# A minibinder against glutathione-dependent formaldehyde-activating GFA

The target is the glutathione-dependent formaldehyde-activating protein GFA from Alteromonadales: MTNIKESTVKPSHPLTGGCLCNKVRYRVTGQPFDADFCHCRHCQKSTGSVVGAWMDFKREQVAWLTEPPKEFASSEHVRRGFCQHCGSQVSFRDLRYGQYLTLSITTLDEPNTIKPNYHIYTDSQLEWFNIQDDCPRYAKNRR

The starting design is an 85-residue minibinder: NYEIDYEGMTDAQMDEILRELRELALEMDPEEDPDYAEYVALLKEAEEIMRQYYAGNLTQTEGHAQAGAVVKQVVIIAYAKFKAQ

Structure prediction before any mutation:
């Protein structure tokens, strides 16, 4: 059905998600203020996937319902959260921007609820991997 | 606690935040970056609020609260655009 629009109405109730084994669970209120596909090498290696799909929240929008994820310092400012039991990559944060928290879209219980709006770090996008969309592409950061 | 207390900042701290945000605007292409116009307009608004405070038209609490509210909107854009790998 080519005429079914993505909802233009924000969901009225919280979104939930978690890791594969459900030992790390979260609830978010409201909507992310941004969402992207990140093709950077750090995203590729940390997730073991061709691309990362991320959604950005103000920290107060996110409640950990269980233990929070364990974090890995992948660089001076970056902390990548993962479930220490099953390995699922759940979160990302930049310590310079501690008021924000980024979560993996694919860890949502209903991952089709949030759609990325653009691609970043396409300089390191795998040559054999493409996504059919008309979203903006940025070689590095969204600029 | 992850919230930034703009009301509790010194003038020097607020000025430094505004300077850093201004430097980030230099990394954007004014004609090609879709966020440039909004980012710069918000930044100018925060700067004008601080000018009103320095001119004596606002108290420090009022100036920092009003400028801080606008700076939050600028920093949201900055996070989306400049968060590290």

The site spans several target strands and their neighbouring loops. It offers aromatic residues (F33, F92, Y97, Y100), an acidic cluster (D34, D36, D56) and a basic C-terminal tail ending in R142 and R143. The binder lays helix 3 and its own last residues across the aromatic and acidic surfaces, while the region joining helices 1 and 2 meets the target's tail.

All structures and binding outcomes here are computed, not measured. Each variant is made from the running best, initially the starting design, and compared with it.

## Helix 3 and the loop beside the target's tail

The first variant combines K72I and A80R in helix 3. Binder K72 only grazes target Y100, and A80 rests against target D34. Under these substitutions, predicted binding to the target is worse. The variant cannot be placed reliably on the target, so no contacts explain the result and neither substitution can be blamed alone.

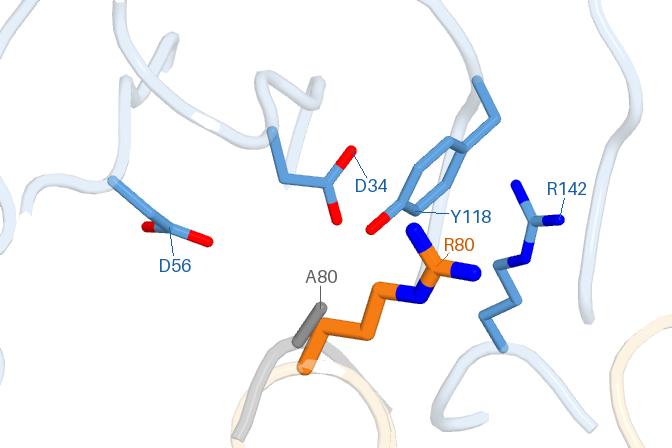
A80R, with the old side chain in gray, the new one in orange, and target D34, D56, Y118 and R142 in blue. Throughout, dashed lines are the polar contacts of just the one model drawn; some don't hold up in repeat predictions, and the text doesn't count them.

D33S changes a binder loop residue that lies against target R143. Binding of the target after D33S is predicted to deteriorate sharply. Again there is no dependable model of the complex. Removing a negative charge beside an arginine-rich tail might matter in this background, but that is conjecture.

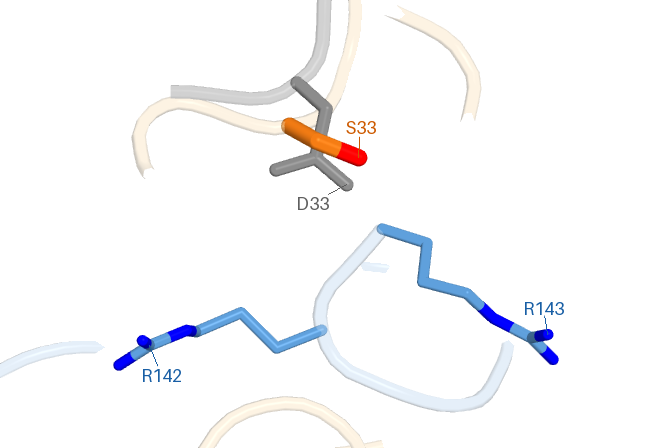
D33S laid onto the earlier design's pose, with target R142 and R143.

A80V enlarges the binder alanine that touches target D34. The A80V variant is predicted to bind better and becomes the running best. The valine keeps D34 and also reaches target M1, I4 and F33, suggesting that a compact, branched side chain fills space that alanine leaves open. Elsewhere, binder P34 meets target Y138, binder Q85 meets target H42, and the backbone of binder K81 hydrogen-bonds to target R143.

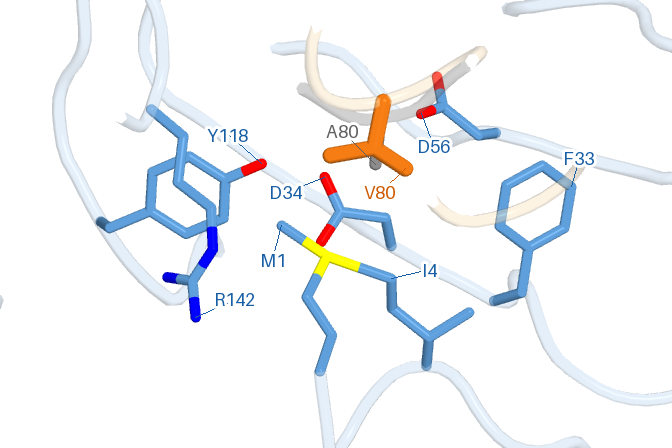
A80V among target M1, I4, F33, D34, D56, Y118 and R142.

D33S is now made with V80 present, again replacing an aspartate that leans on target R143. Relative to the running best, predicted binding deteriorates greatly. The serine stays against R143 and hydrogen-bonds to its backbone, so the contacts alone do not account for the loss.

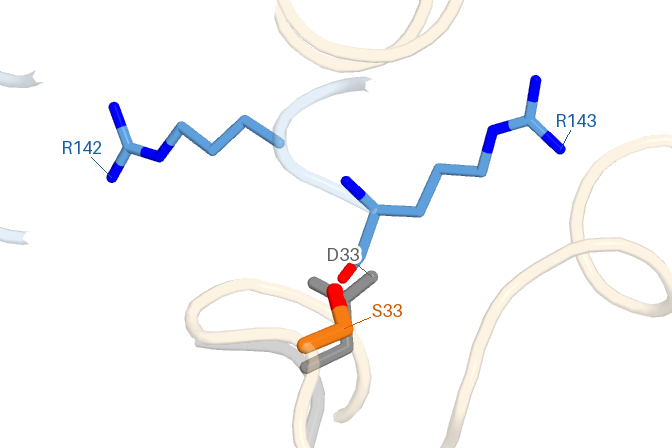
D33S beside target R142 and R143.

K81A and A84P come together. Binder K81 hydrogen-bonds along target N141, R142 and R143 and lies against R143, while the backbone of binder A84 bonds to target D94. Predicted binding after the pair is better than that of the running best, and both are carried forward.

A81 only brushes the target's tail, but P84 nestles against target V78, F92 and D94. Binder E27 and K83 gain backbone hydrogen bonds to target R143 and Y121 respectively, and binder F82 loses its bond to target R96. Removing a positive charge near the arginines may help, as may placing a rigid ring on a hydrophobic patch. This variant cannot separate the two effects.

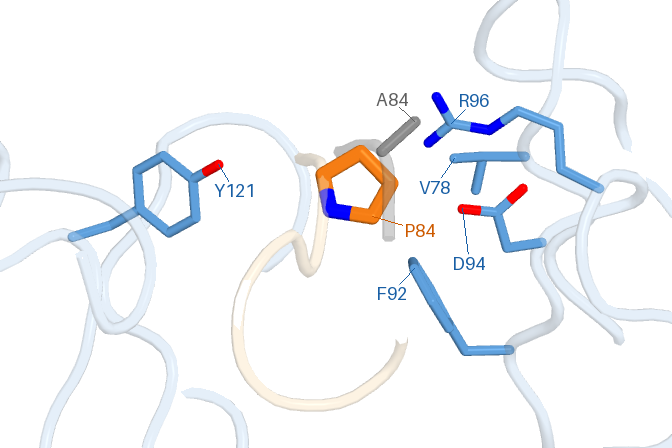
A84P with target V78, F92, D94, R96 and Y121.

## The aromatic face and the binder's C-terminal stretch

V75M replaces a helix 3 valine that touches target Y97 and Y100. Under V75M, modelled binding is better, and methionine joins V80, A81 and P84 in the running best. In this model M75 lies against Y100. A flexible, sulfur-containing side chain may fit the ring more closely, though no added contact explains the gain.

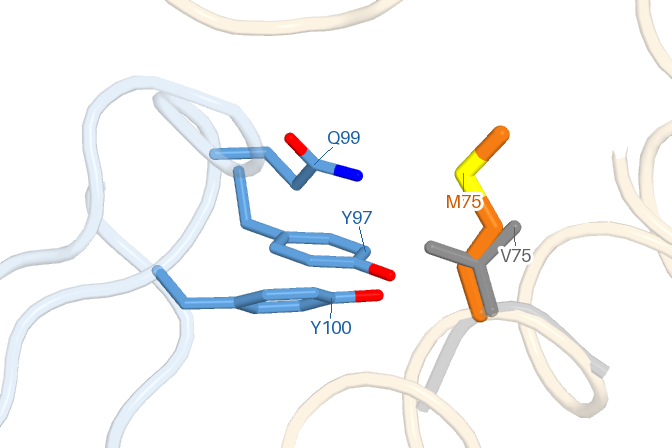
V75M near target Y97, Q99 and Y100.

Y79L changes a binder tyrosine that sits among target F33, D56, Y97 and Y100 and hydrogen-bonds to target T102. Binding after Y79L is computed to deteriorate severely. Leucine keeps the aromatic neighbours but loses D56 and T102, and the backbone bond from binder I76 to target Y100 also disappears. The position probably needs both the reach of the ring and its polar hydroxyl, which a purely hydrophobic side chain cannot supply.

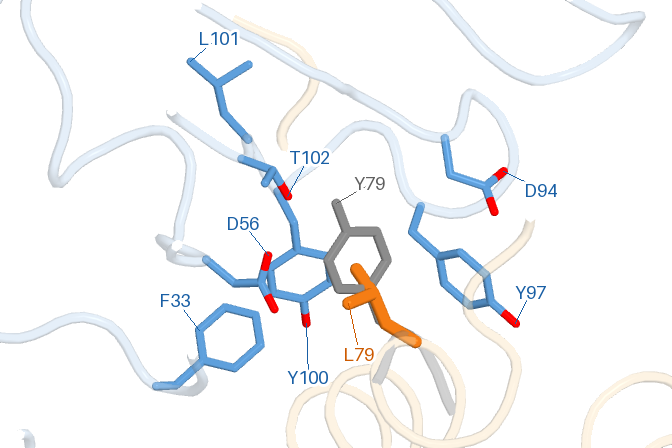
Y79L with target F33, D56, Y97, Y100 and T102 among the surrounding residues.

A81G removes the methyl group from a binder residue in only faint contact with target N141, R142 and R143. The A81G variant is dropped, as it is predicted to bind worse. Glycine makes the same marginal contacts, and binder D33 and D35 even gain salt bridges to target R143. The cost may lie within the binder, since glycine stabilizes a helix much less than alanine does.

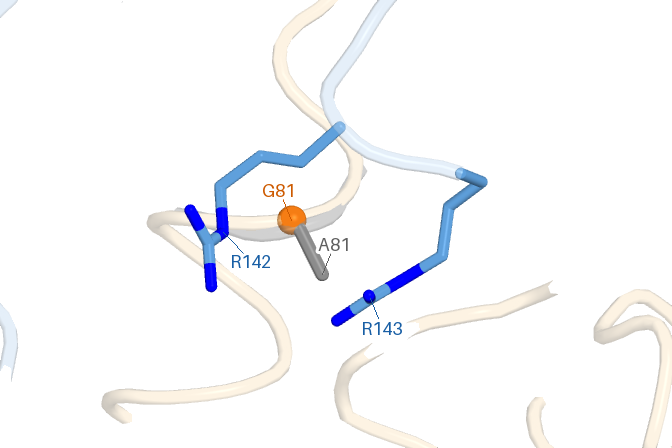
A81G next to target R142 and R143.

The next variant pairs V80G with Q85W. Binder V80 contacts target F33 and D34, and Q85 contacts target C40, H42 and Y121. Relative to the running best, predicted binding falls steeply. No trustworthy arrangement of the complex emerges. Lost packing at position 80 and excess bulk at position 85 are both plausible causes.

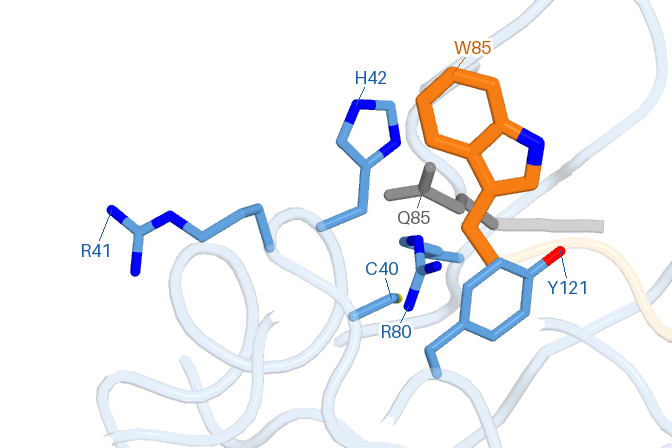
Q85W with target C40, R41, H42, R80 and Y121.

## The target's tail and the neighbouring hydrophobic patches

D33S is made on the running best that carries M75, V80, A81 and P84, where the aspartate still rests on target R143. Predicted binding after D33S is better than that of the running best, and the serine is kept.

S33 still touches R143 but now hydrogen-bonds to the backbone of target R142. Binder D29 and A81 gain backbone-to-backbone bonds with R143, binder V80 reaches R142, and binder E27 gives up its backbone bond to R143. The same substitution was strongly disfavoured in the earlier backgrounds, so context matters. Perhaps the aspartate is dispensable once binder K81 no longer brings positive charge to the tail, but A84P and V75M have also arrived in the meantime.

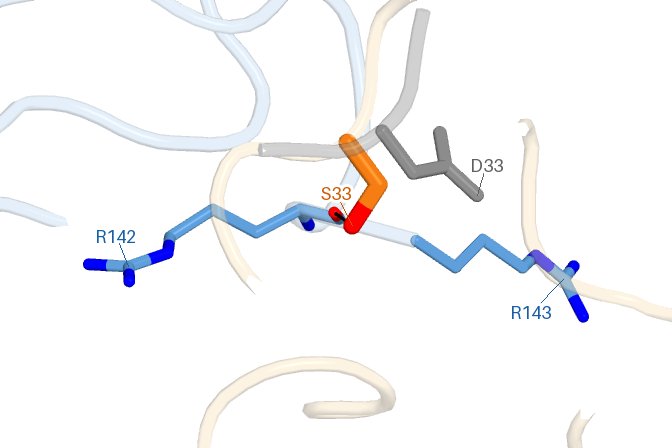
D33S with target R142 and R143.

I76K and A81V both alter helix 3. Binder I76 lies against target F33 and Y100, with a backbone hydrogen bond to Y100, and A81 pairs its backbone with those of target R142 and R143. Under this pair, binding is expected to be worse.

K76 retains the isoleucine's contacts but puts a positive charge near target K58. V81 touches R143 without the backbone bond to it, and binder M75 loses target Y100. Charge repulsion, crowding of the tail, or both could be responsible.

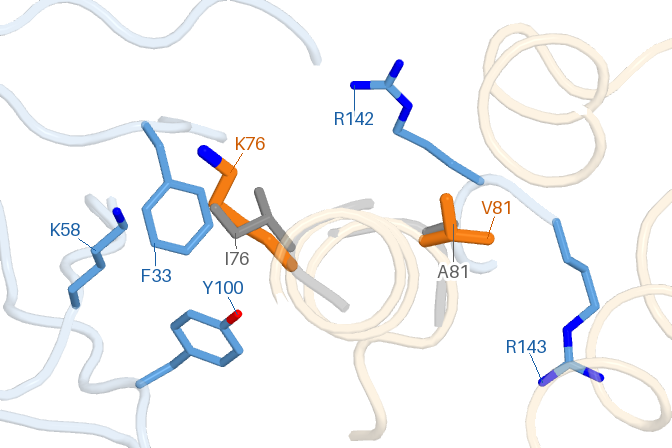
I76K and A81V with target F33, K58, Y100, R142 and R143.

I76F is combined with P84I. Binder I76 has the contacts just described, and P84 sits on target V78 and F92. Binding of the target after these substitutions is predicted to deteriorate greatly.

F76 still meets target F33 and Y100 but lacks the backbone hydrogen bond. I84 touches target V78, D94 and R96, and both it and binder K83 lose target F92. Since both replacements are hydrophobic, the likely problem is shape or backbone geometry, at either position or both.

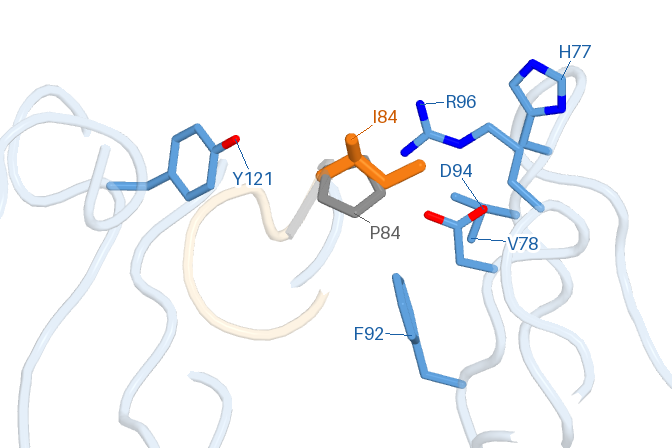
P84I among target H77, V78, F92, D94, R96 and Y121.

D29L changes a binder loop residue whose backbone pairs with that of target R143. The D29L variant is predicted to bind far worse and is set aside. Leucine touches R143, but the pairing is gone, as are the hydrogen bonds from binder S33 to target R142 and from binder A81 to R143. The aspartate may support the loop shape on which this network depends, so a side chain can matter even when the contact runs through the backbone.

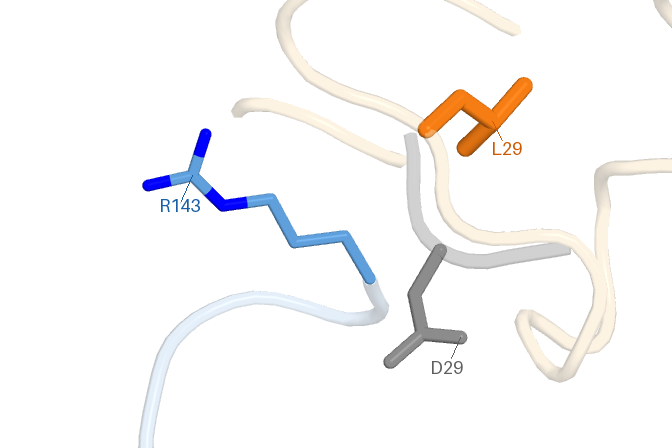
D29L beside target R143, with the old binder laid onto the new pose.

A78Y puts a large ring in place of a helix 3 alanine that abuts target Y97. Relative to the running best, computed binding deteriorates sharply. Y78 both touches and hydrogen-bonds to Y97, yet binder M75 loses target Y100, and binder K83 leaves target F92 while gaining target D34 and Y118. The extra bulk seems to shift the helix at a cost that the new bonds do not repay.

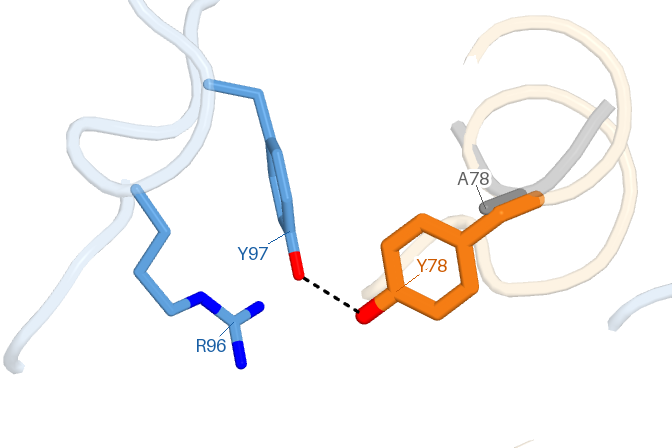
A78Y next to target R96 and Y97.

## The rim and the charged contacts

L24T alters a helix 1 leucine that just skims target Y97. Predicted binding after L24T is on par with that of the running best, which keeps its leucine. Threonine makes no lasting contact with the target, consistent with a position that contributes little to the interface.

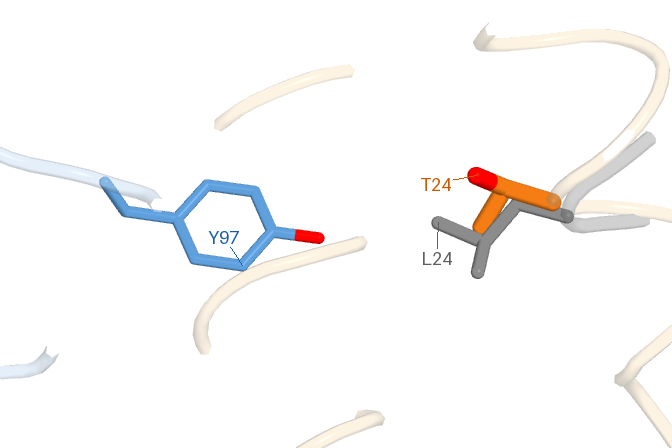
L24T and target Y97.

M28E places an acid at a binder loop position in slight contact with target R143. Under M28E, predicted binding is far worse. Glutamate lies against R143 and forms a salt bridge with it, but the backbone pairing between binder D29 and R143 is lost. The new attraction may draw the arginine out of a more favourable arrangement.

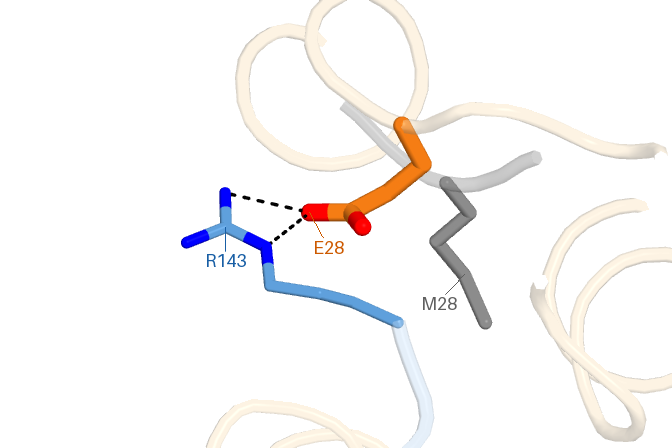
M28E beside target R143.

E3K reverses the charge of a binder residue close to the similarly charged target E60. Binding after E3K is predicted to remain comparable, so the substitution is not adopted. Lysine finds no stable partner on the target. The original repulsion is probably weak at this peripheral position.

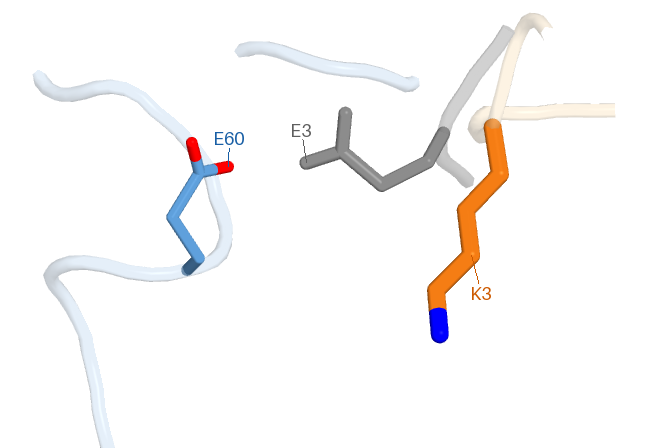
E3K and target E60.

K83Y replaces a binder lysine that forms salt bridges with target D36 and D56, touches target F92 and I120, and bonds through its backbone to target Y121 and N141. The K83Y variant is dropped, with far worse predicted binding. Tyrosine lies against target R96 and Y97 instead, binder P84 and Q85 find new neighbours, and binder A81 loses its backbone pairing with the target's tail. The lysine's charge appears to anchor this whole end of the binder in the acidic cluster.

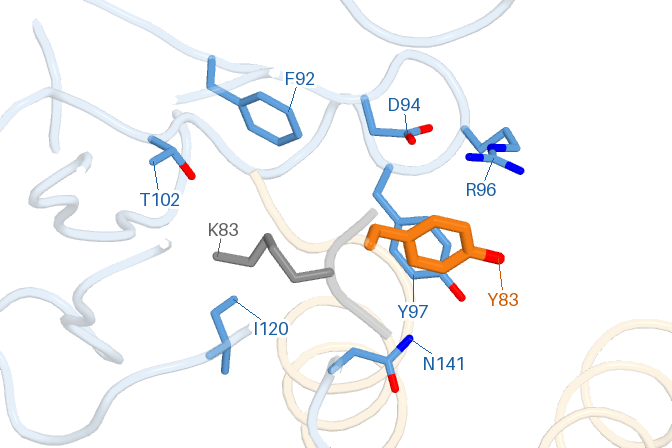
K83Y with target F92, D94, R96, Y97, T102, I120 and N141.

## The interface as a whole

The best design overall carries D33S, V75M, A80V, K81A and A84P. Its interface is modelled with confidence, and it is predicted to bind far better than the starting design.

Its sequence is: NYEIDYEGMTDAQMDEILRELRELALEMDPEESPDYAEYVALLKEAEEIMRQYYAGNLTQTEGHAQAGAVVKQVMIIAYVAFKPQ

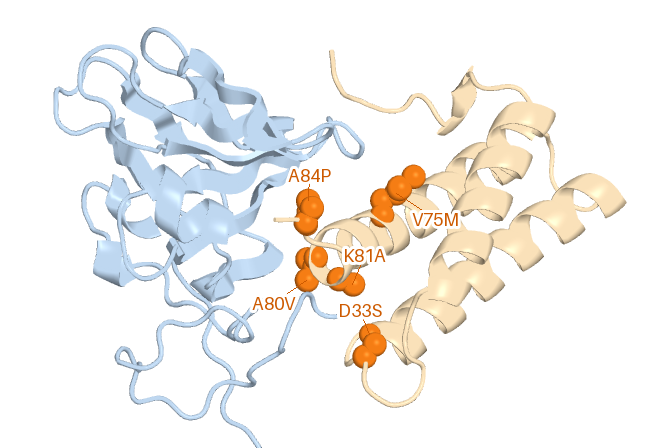
The whole final complex, with the target in pale blue, the binder in pale orange, and side chains that differ from the start as orange spheres.

The predictions favor an interface carried by the end of helix 3 and the residues just beyond it. Binder position 79 needs a tyrosine-like reach, with a ring among the target's aromatics and a hydroxyl for target T102. Position 83 needs a positive charge for target D36 and D56. Around these, the favored binder residues are methionine at 75, valine at 80 and alanine at 78 and 81. Isoleucine at 76 and proline at 84 are also favored, although the evidence for them comes only from paired substitutions.

At target R142 and R143, the predictions favor a network of hydrogen bonds to the target backbone, made by binder D29, S33 and A81. Serine at 33 is favored only in the background that carries the other retained substitutions. The changes tried at binder positions 3 and 24 make little predicted difference.

The predictions argue against bulk at binder position 78, leucine at 29 or 79, glycine at 81, glutamate at 28 and an aromatic in place of the lysine at 83. An added salt bridge or hydrogen bond is not expected to help when it displaces the contacts around it.